The target was mRNA interferase.

Target sequence: MTMIVKRGDIFYADLSPVVGSEQGGIRPVVIIQNDIGNKYSPTVIVAAITSQINKAKLPTHVEISSIDYGLNKDSVVLLEQIRTLDKKRLKEKIGRMKDEDMALVDEALLISVGLHHR

Starting minibinder: MSLKEIFDTIAFLGTKPLSDKLISKMIKLLIVYRDDAEEKYEKGMDKKEYEFKRDMINDMIKQLFKEKERIERARQ

Modelled complex:
Amino acid sequence: MTMIVKRGDIFYADLSPVVGSEQGGIRPVVIIQNDIGNKYSPTVIVAAITSQINKAKLPTHVEISSIDYGLNKDSVVLLEQIRTLDKKRLKEKIGRMKDEDMALVDEALLISVGLHHR
Amino acid sequence: MSLKEIFDTIAFLGTKPLSDKLISKMIKLLIVYRDDAEEKYEKGMDKKEYEFKRDMINDMIKQLFKEKERIERARQ
């Protein structure tokens, strides 16, 4: 199976095993790794997505619309739940983040990793 | 479609054909049901009760992805 992975793609991915408050199980994730890494590395960097919309309380959380991405419920991208995954953990591409949502993801990512300048 | 209905459908995999649409619908619903259970756990649900429900739902999602793969291979 040949799988093409680009930054901003949304996949179902298996995040198991996990401990504590880590987001786990097969769930939607967004690819946040650069496209050179996406092409040449056996691994990708992802952020977890949850349908717990009440979780959107932090500047590292980005709300996204279920209608835009074929999700059953409005959801939140969690930029504090970032993982490196082997590409074998990717199950199925669901869609692709719209540019406006990805811009919010970019800002939340900078905040999450301590690189935000404002 | 309720969690019980999805459980019953999965319990009889291989006895009736499932459409890709139904499998996709069940996966999407199970993801929401798992997130709902996690929210209840954060609000005070018993840990063992939550872990049982989470593990059951995780197993169902895995079985549905295996069924999708089986159907896809059969088309090749």

All structures and outcomes described here were computed, and no binding was measured.

The first step combined D36->S and E39->K in helix 2 of the binder and was predicted to impair binding severely. D36 had formed a salt bridge with target K73, and E39 had rested against target Q52. The variant could not be placed reliably on the target. Removing acids and adding a lysine probably suited this lysine-bearing surface poorly, though neither mutation was tested alone. The starting design remained the template, the best design so far.

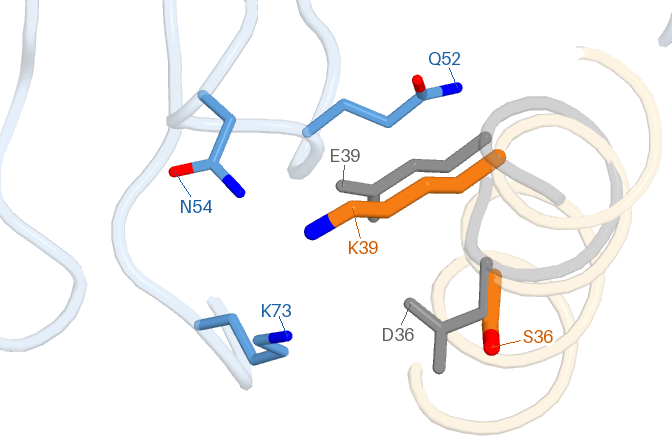
D36->S and E39->K beside target Q52, N54 and K73, with old side chains gray, new ones orange and target residues blue. Throughout, dashed lines are the polar contacts of just the one model drawn; the text counts only contacts that most of the models share.

Next, K28->R in helix 2 and I71->R in helix 3 together outperformed the template in silico. K28 had hydrogen-bonded to the backbone of target G70 while lying against target N72; the arginine both touched N72 and hydrogen-bonded to it. Position 71 made no lasting target contact in either form, but binder E69 gained a salt bridge with target K91. The credit could not be divided, and both mutations entered the template.

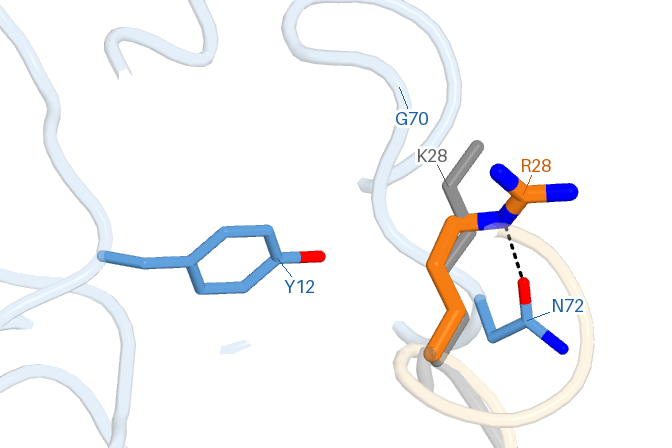
K28->R with target Y12, G70 and N72.

Pairing S24->D in helix 2 with F65->L in helix 3 was expected to hurt binding greatly. S24 had no regular partner on the target, whereas F65 had nestled against target Y12, I26 and K91. No dependable complex emerged. The smaller leucine may have covered that patch poorly, although the aspartate could have contributed. Both were discarded.

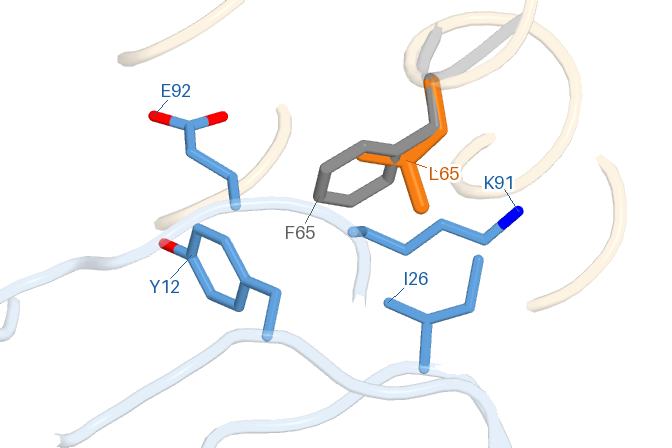
F65->L, superimposed on the earlier design's pose, with target Y12, I26, K91 and E92.

The single mutation R28->H underperformed in silico and was not kept. Histidine still touched target N72 but no longer hydrogen-bonded to it, and instead bonded to and leaned on target Y12. These new contacts apparently did not make up for what arginine had offered.

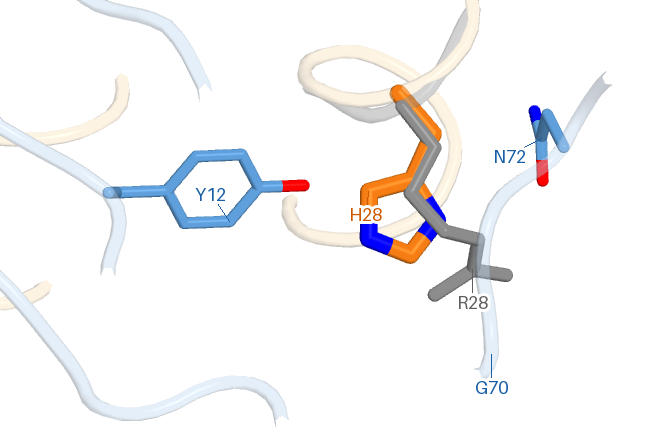
R28->H with target Y12, G70 and N72.

F65->D was predicted to diminish binding sharply. With the ring gone from target Y12, I26 and K91, the binder found no convincing position. Aspartate is short, charged and costly to remove from water, so the result suggested that this patch needed a large nonpolar partner. The template kept F65.

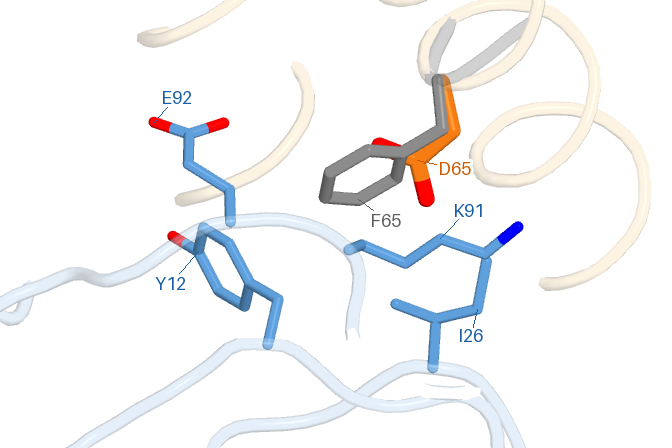
F65->D, superimposed on the earlier design's pose, with target Y12, I26, K91 and E92.

The next step joined I31->Y in helix 2 to Q76->V at the binder's C terminus, and it fell far below the template in silico. I31 had fitted against target Y12 and P28, while Q76 had only grazed target M1. The variant's placement was uncertain. Crowding by the bulkier tyrosine was a plausible cause, but it was not isolated, and both mutations were dropped.

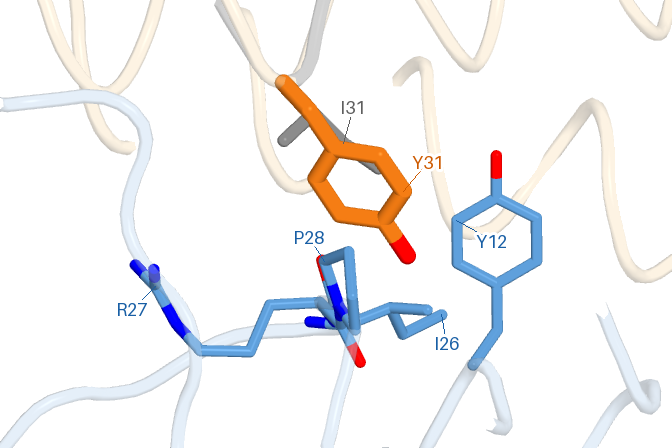
I31->Y, overlaid on the earlier design's pose, with target Y12, I26, R27 and P28.

R28->H was then combined with K68->E in helix 3, and the pair was expected to hurt binding. Histidine again moved its hydrogen bond from target N72 to Y12. The charge reversal replaced a salt bridge to target E92 with a presumably repulsive pairing of acids, and binder E38 stopped packing against target Q52. Since histidine had already underperformed alone, the cost of the glutamate was unclear. Neither was retained.

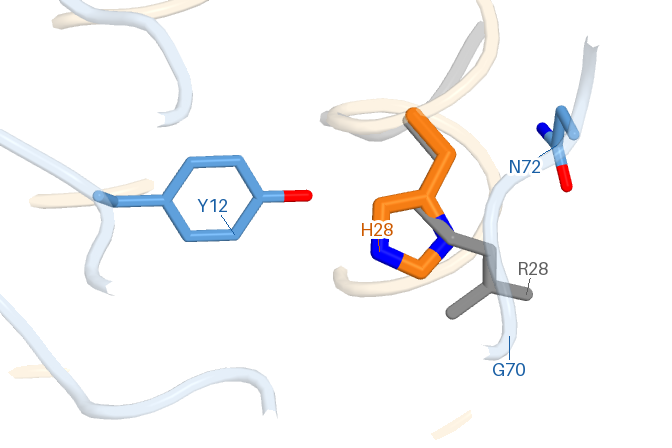
R28->H from the double mutant, with target Y12, G70 and N72.

R28->A together with E72->L in helix 3 left predicted binding essentially unchanged. Alanine lost the hydrogen bond and merely brushed target Y12 and N72, while binder L29 settled against N72. Position 72 had no consistent target contact before or after. The arginine thus seemed dispensable in this combination, perhaps because L29 or the new leucine compensated. The template stayed as it was.

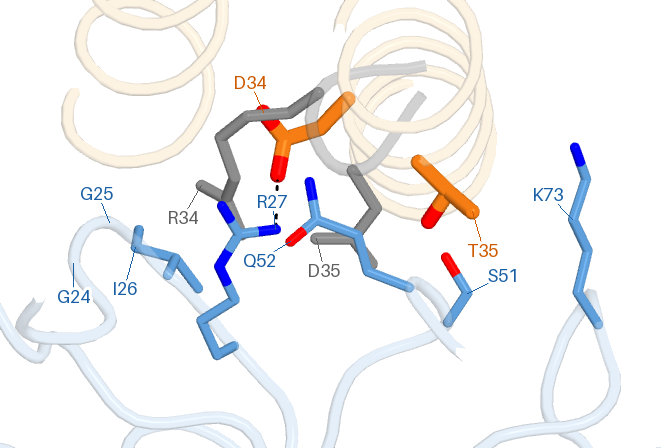
R28->A with target Y12, G70 and N72.

L29->N in helix 2 and R54->D in helix 3 were jointly predicted to improve binding. In the template, L29 had scarcely reached target N72, but asparagine hydrogen-bonded to it, as one amide readily does with another. Position 54 held no stable contact with the target either way. The new bond was the visible explanation, although the altered charge might also have mattered. Both mutations were carried forward.

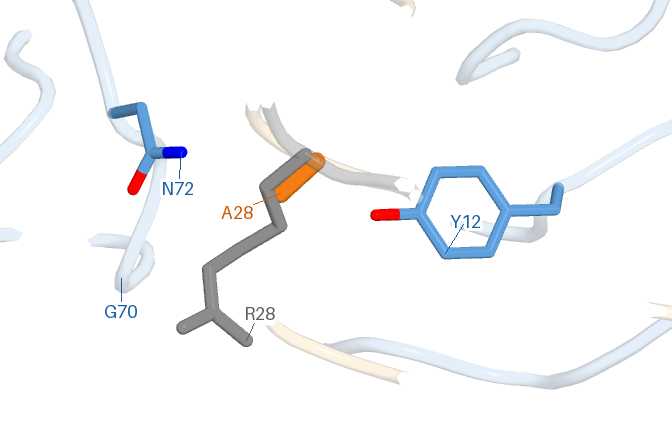
L29->N beside target N72.

In helix 2, R34->E was predicted to impair binding severely. R34 sat near target R27, so an acid might have seemed the better partner. Yet the arginine had hydrogen-bonded to the backbone of target I26, and glutamate only skimmed target G24, G25, I26 and R27. The links from binder N29 to target N72 and from binder E69 to target K91 also disappeared. The backbone bond probably outweighed any repulsion, and R34 stayed.

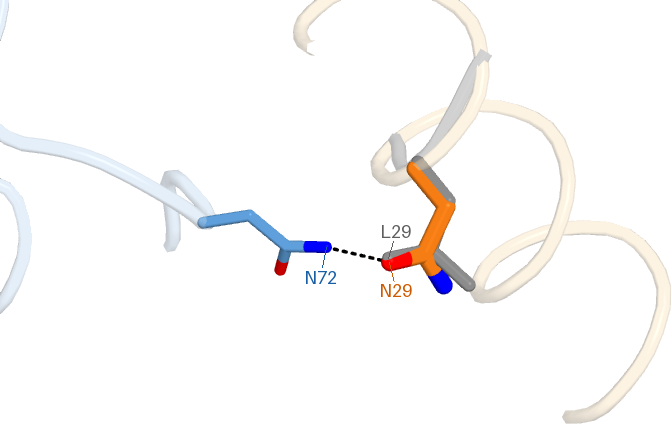
L29->N with target N72, shown again for comparison.



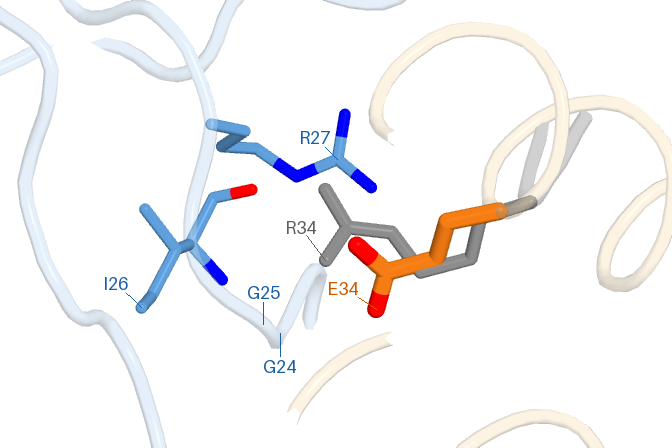
R34->E with target G24, G25, I26 and R27.

Q63->E, in helix 3, underperformed in silico and was set aside. Neither the amide nor the acid made persistent contact with the target, so the contacts did not explain the loss.

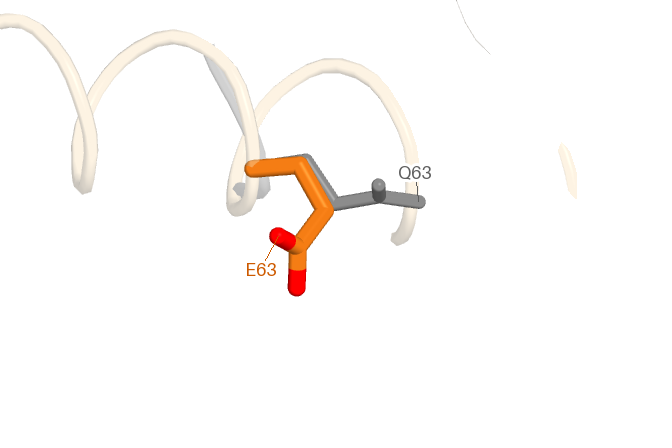
Q63->E, with no target residue near enough to be drawn.

R28->I was predicted to diminish binding. Isoleucine still lay against target N72, but its side chain could not form a hydrogen bond, and binder D35 lost the packing it had made against target T50. Because alanine had been tolerated in an earlier combination, the missing bond was probably not the whole reason; the branched shape may have contributed. The template retained arginine.

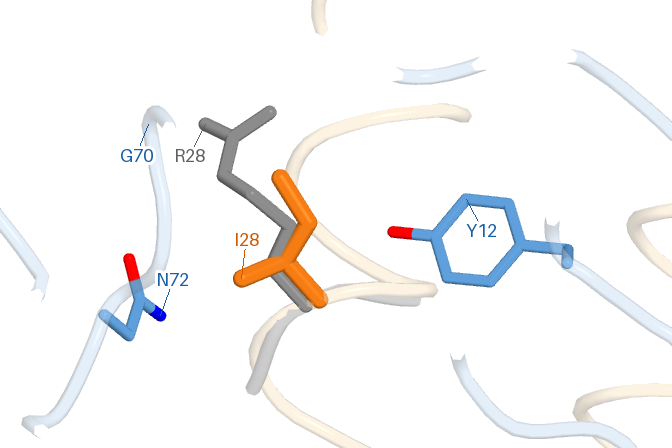
R28->I with target Y12, G70 and N72.

Two helix 2 mutations, I31->Y and D35->E, were together expected to hurt binding greatly. D35 had formed a salt bridge with target R27, sat against target T50 and S51, and hydrogen-bonded to both the backbone and side chain of S51. No reliable bound arrangement remained. The longer glutamate might have upset this geometry, but tyrosine at 31, where isoleucine had met target Y12 and P28, had accompanied a large loss before. Both were rejected.

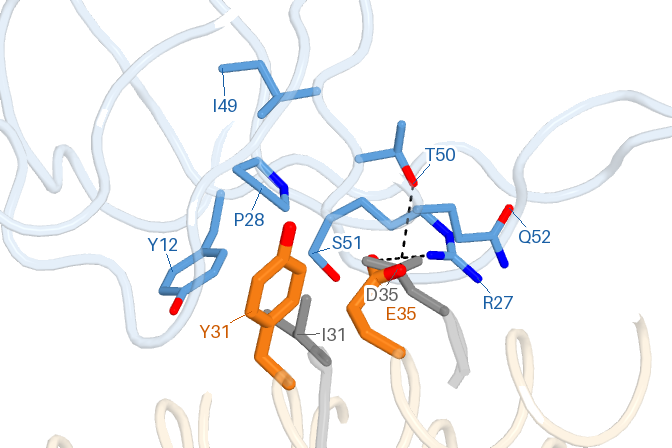
D35->E and I31->Y with target Y12, R27, P28, I49, T50, S51 and Q52.

F7->K, in helix 1, was predicted to boost binding and joined the template. Neither side chain engaged the target steadily, so the contacts offered no explanation. An indirect effect on the binder's fold or charge was possible.

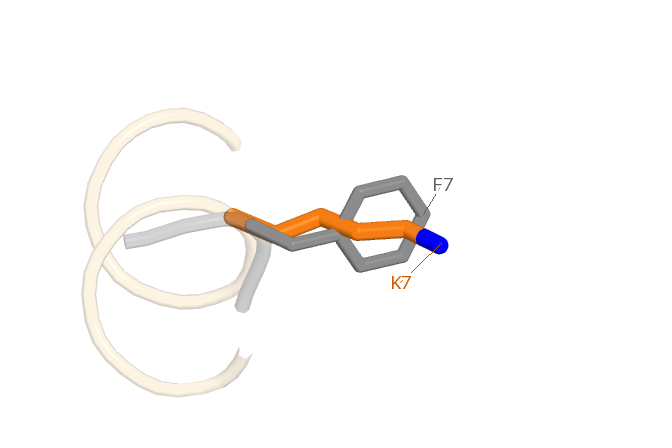
F7->K, with no target residue close enough to be shown.

R34->K underperformed by a wide margin in silico and was discarded. Lysine kept the positive charge near target R27 but lost the bond to the backbone of target I26. Binder D35 gained a hydrogen bond to target T50, while binder E38 lost its bond to target Q23. Charge alone appeared insufficient, which pointed to the reach and hydrogen-bonding geometry of arginine.

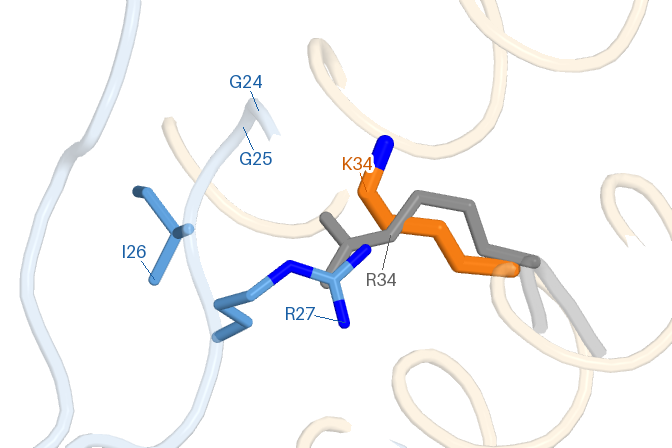
R34->K with target G24, G25, I26 and R27.

R34->W was predicted to diminish binding drastically, leaving no trustworthy model of the complex. The rigid indole presumably could not reproduce arginine's bond to the backbone of target I26, even though it removed the like charge beside target R27. The template was unchanged.

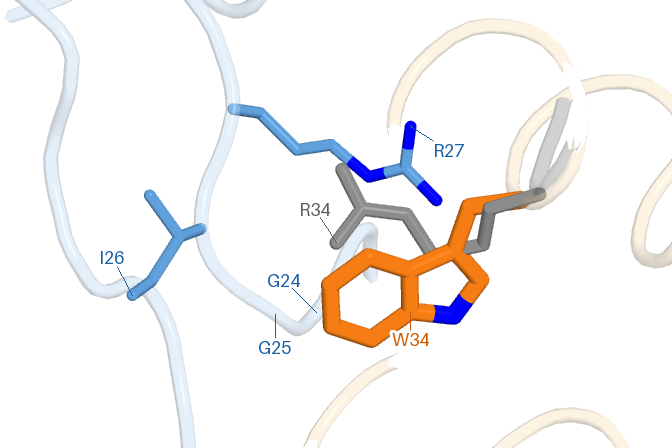
R34->W with target G24, G25, I26 and R27.

The best design overall carried F7->K, K28->R, L29->N, R54->D and I71->R, and it far outperformed the starting design in silico, with a confidently predicted interface.

Final sequence: MSLKEIKDTIAFLGTKPLSDKLISKMIRNLIVYRDDAEEKYEKGMDKKEYEFKDDMINDMIKQLFKEKERRERARQ

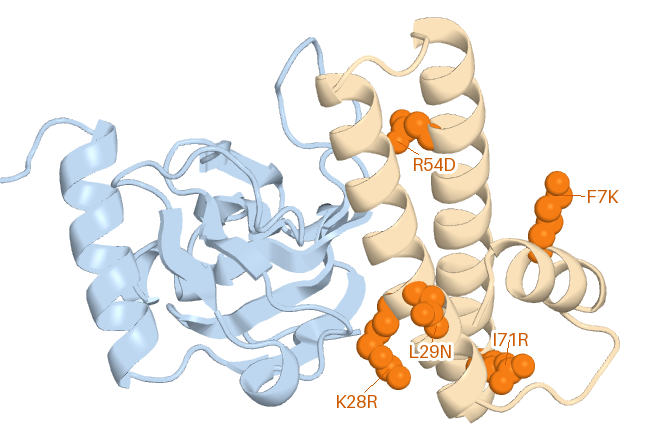
The whole final complex, with the target pale blue, the binder pale orange and side chains that differ from the start as orange spheres.

The predictions favored an interface carried by helices 2 and 3. At its nonpolar center, binder I27 and I31 met target Y12, I31 also met target P28, and binder I61 and F65 covered target I26, with the ring of F65 extending to target Y12 and K91. Beside this patch, they favored arginine at 34 to reach the backbone of target I26, and aspartate at 35 to engage target R27 and S51, although D35 was never changed alone. Binder R28 and N29 supplied hydrogen bonds to target N72.

Around the edge, the favored design matched binder acids D36, E42 and E69 to target K73, K55 and K91, respectively, and binder K68 to target E92. Binder E38 bonded to target Q23 and Q52, with binder E39 also resting on Q52.

The predictions argued most directly against glutamate, lysine or tryptophan at 34, aspartate at 65, histidine or isoleucine at 28, and glutamate at 63. Evidence from paired mutations also discouraged tyrosine at 31, leucine at 65 and replacement of the acids at 35, 36 and 39. Away from the interface, lysine was favored over phenylalanine at 7, for reasons the contacts did not reveal.